Designing a minibinder against 2-pyrone-4,6-dicarboxylate hydrolase

The starting design is a helical minibinder of 89 residues that sits against a mostly helical patch of a bacterial enzyme, 2-pyrone-4,6-dicarboxylate hydrolase. Every structure here, and every gain, loss or tie, is a computed estimate rather than a measurement.

Target sequence: MLGPVFDAHLHIIDPRFPLIENQGYTPDPYTVSNYLYDVDGLGITGGAVVTASFQGTDQSYLLAALETLGRGWVGVAQLDPECTDEEIVALDEAGVRAMRFNLKRGETDVEMLTTQARRVHELVGWHAELYVDASLLLSLEPILAKLPAVSIDHLGLSTQGLPYLLNLVDRGVRVKATGFGRVDLDIVDTLQQIHRVNPEALLFGTDLPGTRAPRPFSETDIDIISGAVGGDLPAVLDGNARAWYRVP

Starting binder sequence: MKSKREELYEQVEKAALEFFEERGINLEIFVNYSDESPEEFYDDLADAVVDYYIENYGDEESPEFIEEFKEVFYEVLEDMFEKIKEELR

This is the structural model for those sequences.
Amino acid sequence: MLGPVFDAHLHIIDPRFPLIENQGYTPDPYTVSNYLYDVDGLGITGGAVVTASFQGTDQSYLLAALETLGRGWVGVAQLDPECTDEEIVALDEAGVRAMRFNLKRGETDVEMLTTQARRVHELVGWHAELYVDASLLLSLEPILAKLPAVSIDHLGLSTQGLPYLLNLVDRGVRVKATGFGRVDLDIVDTLQQIHRVNPEALLFGTDLPGTRAPRPFSETDIDIISGAVGGDLPAVLDGNARAWYRVP
Amino acid sequence: MKSKREELYEQVEKAALEFFEERGINLEIFVNYSDESPEEFYDDLADAVVDYYIENYGDEESPEFIEEFKEVFYEVLEDMFEKIKEELR
């Protein structure tokens, strides 16, 4: 019964491309074929392939995934600070639409985050995706105030900091309704509060394959979202993210 | 004639309003959330406002001043929430 769905947060781990160990972890392969098999029947017609910490700044695996997936799919990259403007433009032409900054895994200098995020936004219109606990958002406010377009991964992970996250949502920050196995919060309540503040804020995603998550995505997660947002489910599953990522 | 506590209240209120304005904080969001707000968040908010005050107006950072500032801030915040609730009725 689902209409079209945009998966705003998935990972592809292609064994043809090298991986970088992150905090003692190296994931199993998860190819485009594996992904498409797992989501078959959900009505997914587009999505965002998001970089993970074990893939570093070489985005060749991402470009290969986008080529295989085709129209309707975009990328979210992690870039070396020394990446040239020409390289950024080439990534944009290939379907990359955002940069991800991982503050949960200790990978990002927050000062450099501001510089890079503003640069790519000015150059190609990309937003910044923050993998961060909401409890840190208030302390990061001087940095966040300088960022023109931001999304927060996985509902902000925990309930501490939610009031400030809601203030950010009021100012146009998007929140990925993803990673329900990663969070320490009341999921239904958090979804309801975010949606109430800004009905355009929630962006559905699977977070497949769920690397290091206590449990992976389940179709029941869509039922949870449906219960929280009611008749606005089509916007949360599809329209909000298509507008945010600029995908027709 | 203002007591020392009343003078501190006005200083804390001014700093809080400036901080909220500079950070784009909409207190109506906090009022709507307040029944379920974790205590740790409000302590972090108080720390942020006292840091703002010290950076912009302050002198020495004695632990006693910081503690008193935060106590007054909770009073200021409750008063602000009460005013907002009255306006929303």
């Amino acid at each position: 019964m689902l209409g079209p769905v945009f998966d705003a947060h998935l990972h592809i781990i292609d064994p043809r491309f090298p991986l970088i160990e992150n905090q003692g972890y190296t994931p199993d392969p998860y190819t485009v074929s594996n992904y498409l098999y797992d989501v078959d029947g959900l009505g997914i017609t587009g999505g965002a392939v998001v970089t993970a910490s074990f893939q570093g700044t070489d985005q060749s695996y991402l470009l290969a995934a986008l080529e295989t997936l085709g129209r309707g799919w975009v990328g979210v990259a992690q870039l070396d600070p020394e990446c040239t403007d020409e390289e950024i433009v080439a990534l944009d032409e290939a379907g990359v639409r955002a940069m991800r900054f991982n503050l949960k895994r200790g990978e990002t200098d927050v000062e450099m985050l501001t510089t890079q995020a503003r640069r790519v936004h000015e150059l190609v219109g990309w937003h910044a995706e923050l993998y961060v606990d909401a409890s840190l958002l208030l302390s990061l406010e001087p940095i966040l105030a300088k960022l023109p377009a931001v999304s927060i991964d996985h509902l902000g992970l925990s309930t501490q900091g939610l009031p400030y996250l809601l203030n950010l949502v009021d100012r146009g920050v998007r929140v990925k309704a993803t990673g329900f196995g990663r969070v320490d919060l009341d999921i239904v309540d958090t979804l309801q509060q975010i949606h109430r503040v800004n009905p355009e804020a929630l962006l559905f995603g699977t977070d497949l394959p769920g690397t290091r998550a206590p449990r992976p995505f389940s179709e029941t997660d869509i039922d949870i979202i449906s219960g929280a947002v009611g008749g606005d489910l089509p916007a949360v599953l599809d329209g909000n993210a298509r507008a945010w990522y600029r995908v027709p | 004639m203002k007591s020392k506590r009343e003078e501190l209240y006005e200083q804390v209120e001014k700093a809080a309003l400036e901080f909220f304005e500079e950070r784009g904080i909409n207190l109506e969001i906090f009022v709507n959330y307040s029944d379920e707000s974790p205590e740790e968040f409000y302590d972090d908010l108080a720390d942020a406002v006292v840091d703002y005050y010290i950076e912009n107006y302050g002198d020495e950072e004695s632990p006693e001043f910081i503690e008193e500032f935060k106590e007054v801030f909770y009073e200021v915040l409750e008063d602000m929430f009460e005013k907002i609730k009255e306006e929303l009725r």

All residues named with numbers above 100 belong to the target, and the rest to the binder. From the binder's first helix, F19 meets L138, while R23 reaches E141, P142 and R171. In the following loop, I25 rests on Y164, and N26 hydrogen-bonds to N167 and D170. I29 and F30 of the second helix and Y33 of the next loop lie along the target helix carrying P163 and L166. From the third helix, F41 covers P163 and Y164, E40 and D44 meet Q160, and A48 touches L138.

Each mutant is made from, and compared with, the best design so far, called the baseline.

1. What does D44Q do, given that the aspartate in the third helix hydrogen-bonds to target Q160? Result: The mutant scores level with the baseline and is not kept. Q44 bonds to the backbone of S135 and leans on L138, while the Q160 bond and the contact of A48 with L138 disappear. The gains and losses appear to cancel.

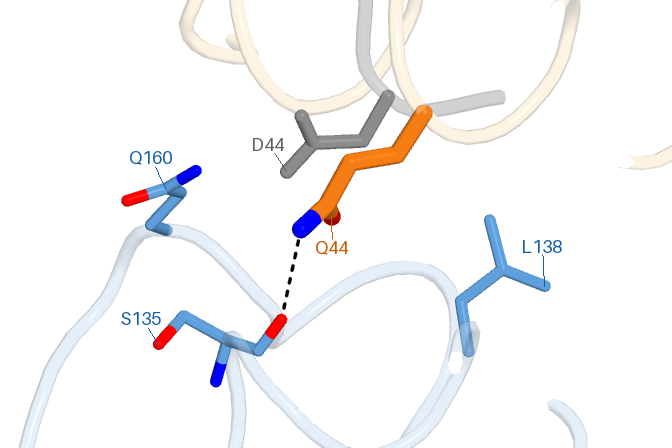
D44Q beside target S135, L138 and Q160, with the old side chain gray, the new one orange and target residues blue. The close-ups each come from a single predicted structure, whose polar contacts are dashed; a bond that most other predictions lack is treated as absent in the text.

2. How does R23D/I29S/L45W fare? R23 lies against E141 and P142 and makes a backbone hydrogen bond with R171, I29 touches L166, N167, D170 and V197, and L45 grazes L138. Result: It scores far below the baseline, and no reliable bound arrangement emerges. An acid near E141, a lost hydrophobic side chain or a crowding tryptophan could each be responsible.

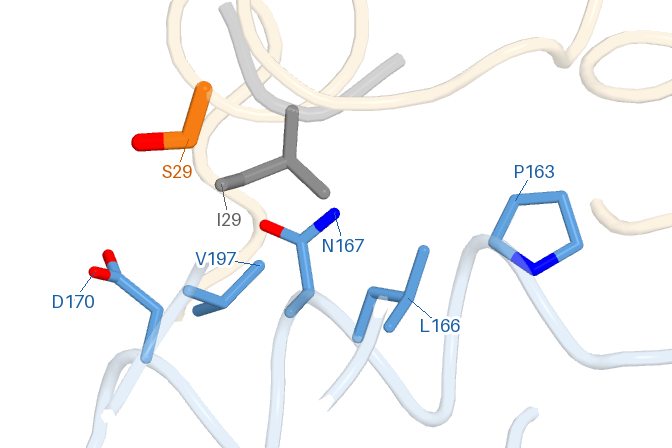
I29S laid onto the earlier design's pose, with target P163, L166, N167, D170 and V197.

3. Binder P38, in the loop before the third helix, only brushes T159 and Q160. What follows from P38Y? Result: This mutant scores above the baseline and takes its place. Y38 rests on P163. Elsewhere, the G24 backbone bonds to N167, F30 reaches N167, and Y33 bonds to Q193. I29 loses touch with N167 and V197, and E36 is no longer near the like-charged D189. The benefit may come from this wider resettling as much as from the ring.

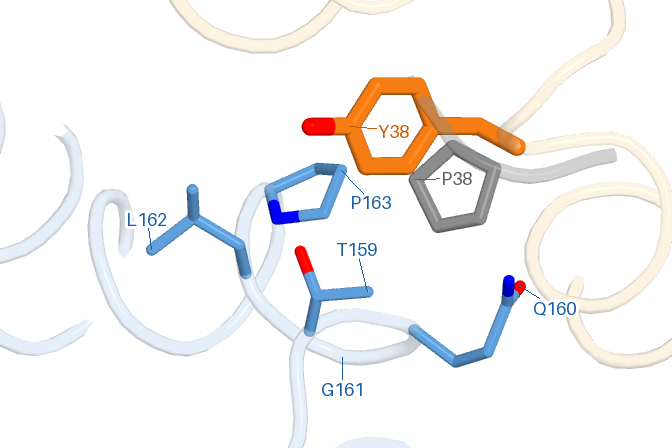
P38Y with the target stretch from T159 to P163.

4. What about I25Q, at a loop position now in light contact with Y164 and N167? Result: The mutant scores below the baseline, so I25 stays. Q25 lies against Y164, but the backbone bond from G24 to N167 is lost. A branched hydrophobic side chain may hold this loop in place better than a flexible polar one.

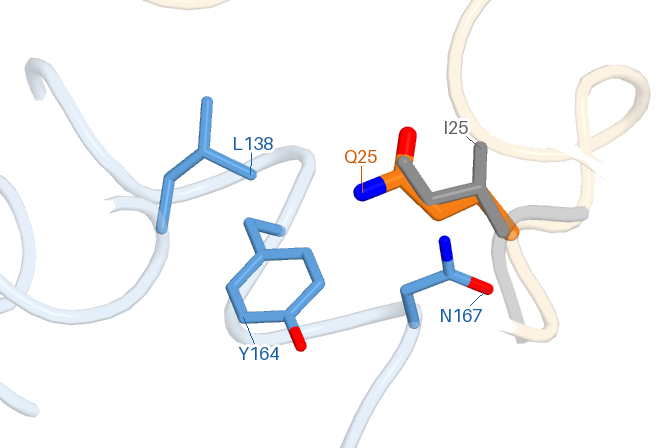
I25Q near target L138, Y164 and N167.

5. R23 contacts E141 and R171, N26 has a backbone hydrogen bond with N167, and F41 covers P163 and Y164. Where does R23A/N26Y/F41Y land? Result: It scores far below the baseline, and the binder cannot be placed on the target with confidence. Separate parts of the interface change together, so this mutant alone cannot assign the blame.

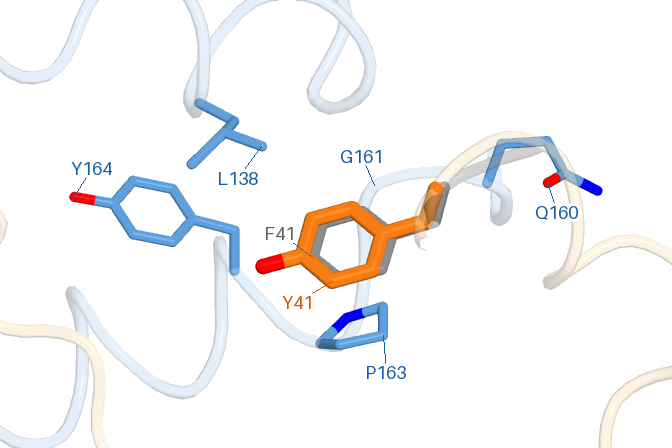
F41Y laid onto the earlier design's pose, with target L138, Q160, P163 and Y164.

6. Does A48V matter, at a third-helix position that has no consistent target contact in this baseline? Result: It scores above the baseline, and V48 is carried forward. Valine reaches L138, with no other change in contacts. Its extra methyl groups probably close a small gap beside that hydrophobic leucine.

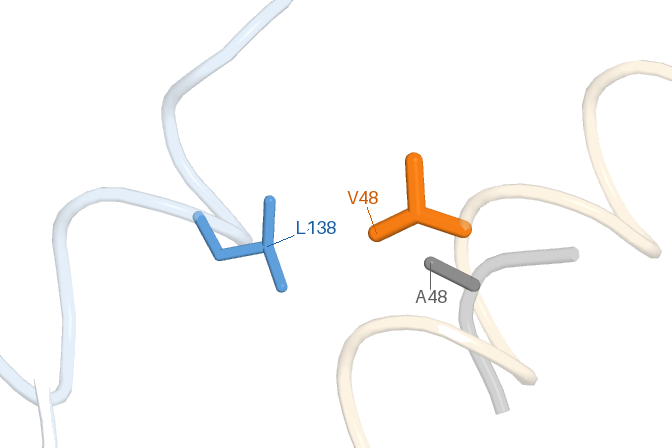
A48V beside target L138.

7. Y38 now hydrogen-bonds to T159 and lies against Q160 and P163. What happens with Y38N? Result: The two designs score about the same, and Y38 remains. N38 touches Q160 and bonds to its backbone, and D44 also bonds to Q160, while Y33 loses its bond to Q193. New polar contacts seem to compensate for the ring, so this position need not be aromatic.

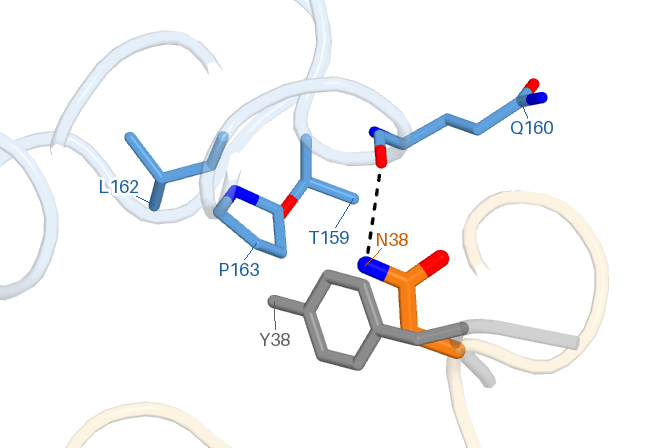
Y38N with target T159, Q160, L162 and P163.

8. What comes of E28Y/D44Q/E61K? Neither E28 in the second helix nor E61 in a later loop keeps contact with the target, and D44 only skims S135, L138 and Q160. Result: The mutant scores above the baseline, and all three replacements are adopted. Q44 bonds to the S135 backbone and meets L138, which V48 no longer does, and N26 bonds to D170. Y28 and K61 make no lasting contact. D44Q alone is neutral in the starting design, so it cannot simply be given the credit; the changed background or the removal of negative charge may contribute.

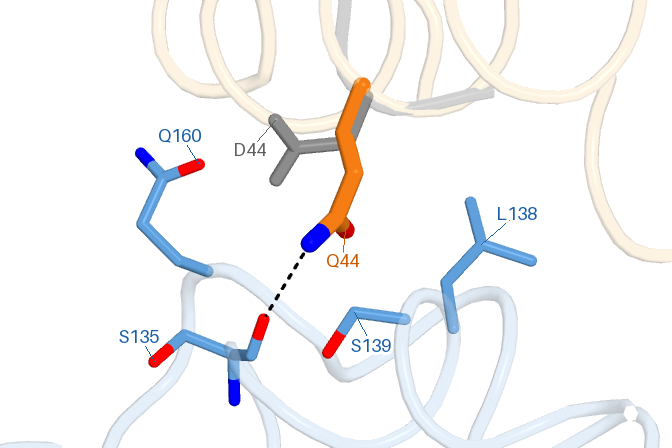
D44Q with target S135, L138, S139 and Q160.

9. Y33 spans L162, P163 and L166 and bonds to Q193, E40 grazes Q160, and Q44 engages S135 and L138. How does Y33H/E40G/Q44N compare? Result: It scores below the baseline and is dropped. H33 retains only P163, N44 makes just glancing contacts, and the bond from N26 to D170 goes, although G40 gains a backbone bond to Q160 and V48 regains L138. Shorter reach at 33 and 44 is a plausible cause, as is glycine loosening the helix.

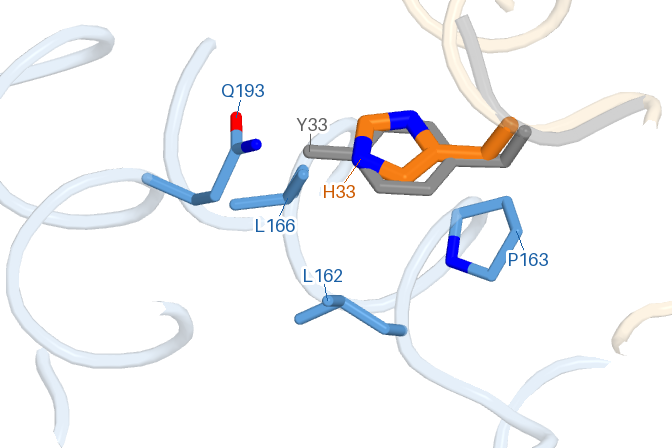
Y33H with target L162, P163, L166 and Q193.

10. What is the effect of F30L, where the second-helix ring lies across P163, Y164 and N167? Result: Leucine scores below phenylalanine, which stays. L30 touches only P163, and G24 loses its bond to N167. Being hydrophobic is apparently not enough here, since the broad ring covers surface that leucine misses.

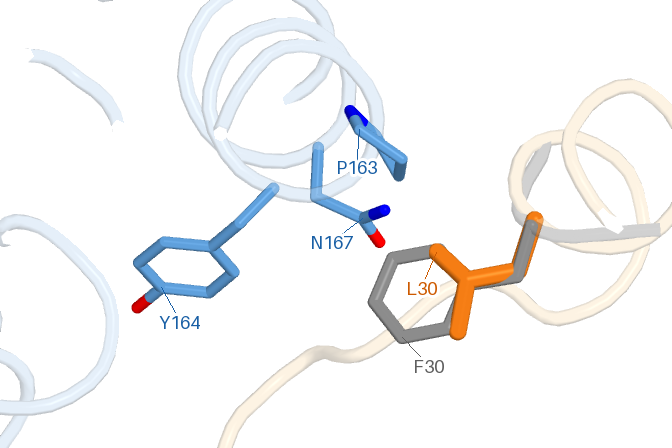
F30L with target P163, Y164 and N167.

11. F41 sits against L138, P163 and Y164, with a backbone hydrogen bond to Q160. What does F41Y do by itself? Result: The mutant scores far below the baseline. Y41 keeps the ring contacts but loses the Q160 bond. The bonds from G24 to N167 and N26 to D170 also vanish, as does the contact of F30 with Y164, while Y33 gains a bond to D189. The added hydroxyl probably fits poorly in this largely nonpolar spot and shifts the binder. It could also account for mutant 5, without clearing the other replacements there.

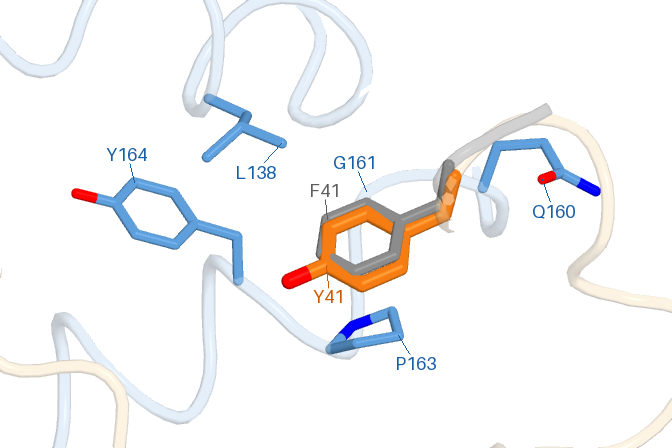
F41Y with target L138, Q160, P163 and Y164.

12. What does E40Y bring to a third-helix position that only brushes Q160? Result: It scores on a par with the baseline and is not adopted. Y40 touches Q160 just as lightly, which suggests that the side chain points mostly into solvent.

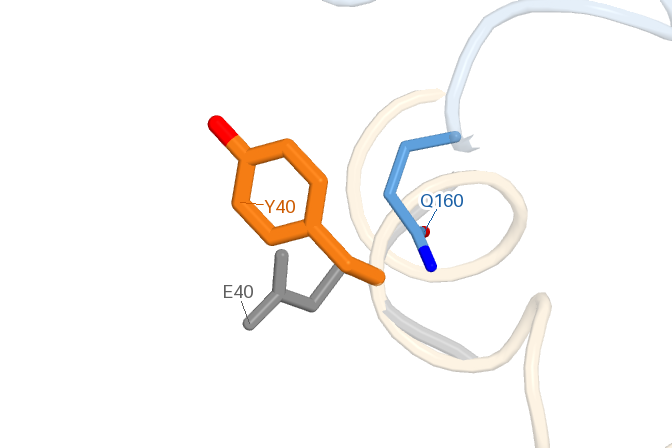
E40Y beside target Q160.

13. And F30L/E40P/Q44E? F30 covers P163, Y164 and N167, E40 skims Q160, and Q44 bonds to S135 while touching L138. Result: This combination scores far below the baseline. L30 again keeps only P163, and the G24 bond to N167 is lost. P40 grazes Q160, E44 stays on L138 but bonds to the S139 backbone, and I29 picks up N167 and V197. F30L alone costs less, so proline within a helix, the restored charge at 44, or both probably add to the loss.

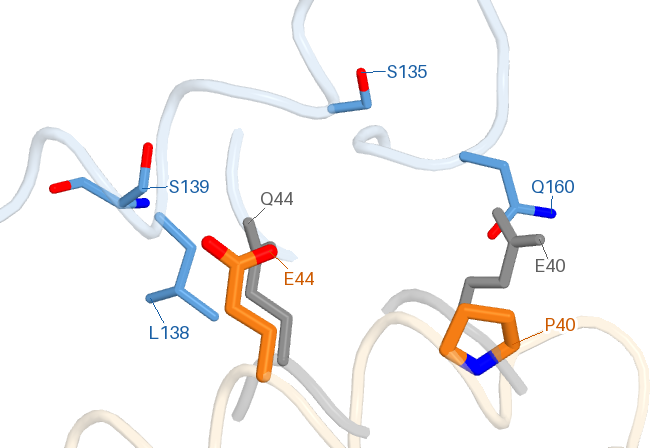
Q44E and E40P with target S135, L138, S139 and Q160.

14. Y38 rests on P163 in the present baseline. What happens when Y38F removes its hydroxyl? Result: The mutant scores about even with the baseline, and tyrosine is retained. F38 contacts T159, Q160 and P163. The hydroxyl seems to matter little in this loop, in sharp contrast to position 41.

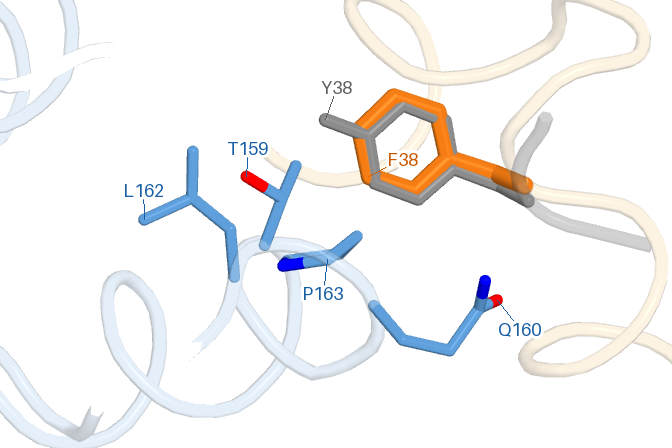
Y38F with target T159, Q160, L162 and P163.

15. How does E40H fare, putting an imidazole ring in place of the acid that skims Q160? Result: It scores much the same as the baseline, which stands. H40 makes the same faint contact, so the negative charge here appears dispensable.

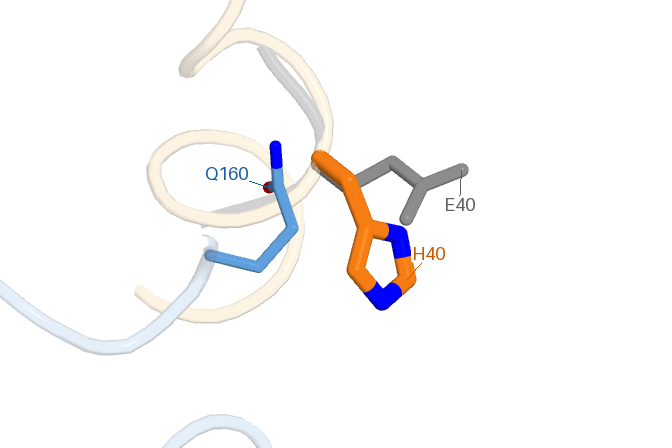
E40H beside target Q160.

16. R23 forms a salt bridge with E141, the G24 backbone bonds to N167, and I25 lies on Y164. What does R23E/G24W/I25Y do to this segment? Result: The mutant scores far below the baseline, with no trustworthy placement on the target. Glutamate may repel E141, and the large rings may not fit a turn built around glycine, but these effects cannot be separated.

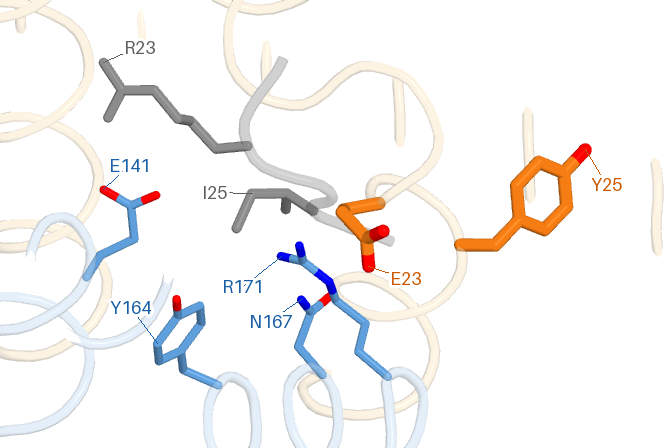
I25Y and R23E laid onto the earlier design's pose, with target E141, Y164, N167 and R171.

17. What of R23Y/I25S/I29K, where R23 pairs with E141, I25 meets Y164, and I29 lies against L166 and D170? Result: It also scores far below the baseline, and its position on the target is uncertain. Losing the salt bridge and making both isoleucine positions polar are plausible causes, though none of these replacements is tested alone.

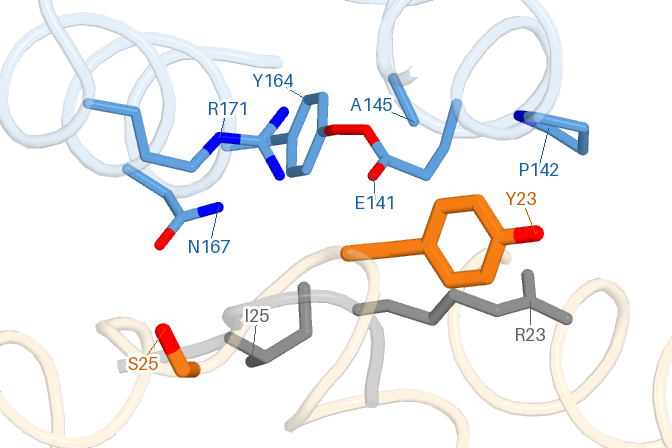
R23Y and I25S with target E141, P142, Y164, N167 and R171.

18. What changes with E40D, which shortens the acid lightly touching Q160? Result: The mutant scores level with the baseline, so E40 stays. D40 sits more closely against Q160, while N26 loses its bond to D170. This may be an even trade, and it agrees with the tolerance of tyrosine and histidine here.

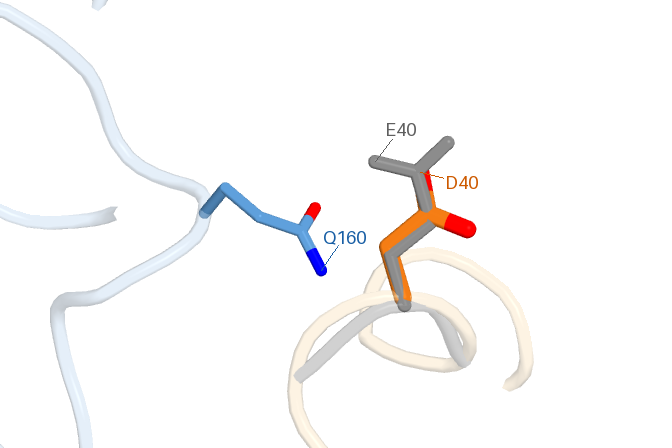
E40D beside target Q160.

The best design overall is mutant 8, which carries E28Y/P38Y/D44Q/A48V/E61K. It scores far above the starting design, and its interface is predicted with confidence.

Final binder sequence: MKSKREELYEQVEKAALEFFEERGINLYIFVNYSDESYEEFYDQLADVVVDYYIENYGDEKSPEFIEEFKEVFYEVLEDMFEKIKEELR

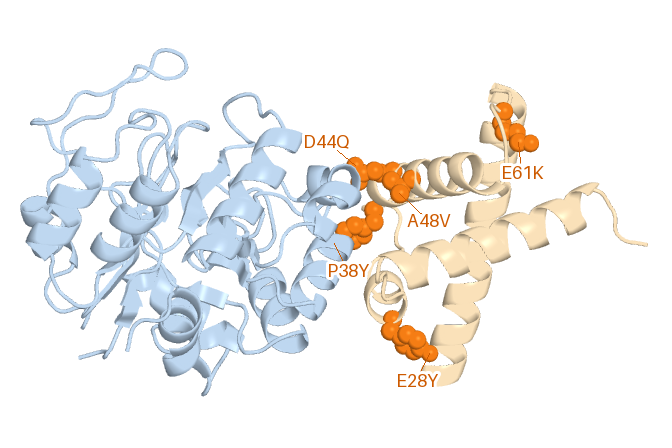
The final complex, with the target pale blue, the binder pale orange and side chains that differ from the start shown as orange spheres.

What, then, does this target want from a binder? The predictions favor hydrophobic cover over target L138, P163, Y164 and L166. At the center are binder F41 and F30: phenylalanine is strongly preferred to tyrosine at 41, and preferred to leucine at 30. Isoleucine suits position 25 better than glutamine. I29, Y33 and L45 complete the cover, though they are changed only in combinations. Valine is favored over alanine at 48 when introduced, even though its L138 contact does not persist in the final design.

Around that center, the favored design has polar links from R23 to E141, from the G24 and N26 loop to N167 and D170, from Y33 to Q193, from Q44 to the S135 backbone, and from the S37 and F41 backbones to Q160. Position 38 does better with tyrosine than with proline, and asparagine or phenylalanine serves about as well as tyrosine. Position 40 accepts glutamate, aspartate, histidine or tyrosine.

The predictions argue against a hydroxyl at 41, losing the ring at 30 and a polar side chain at 25. With less certainty about the individual cause, they also disfavor combinations that remove R23, make 29 polar, shorten 33 and 44, or put glycine or proline into the third helix.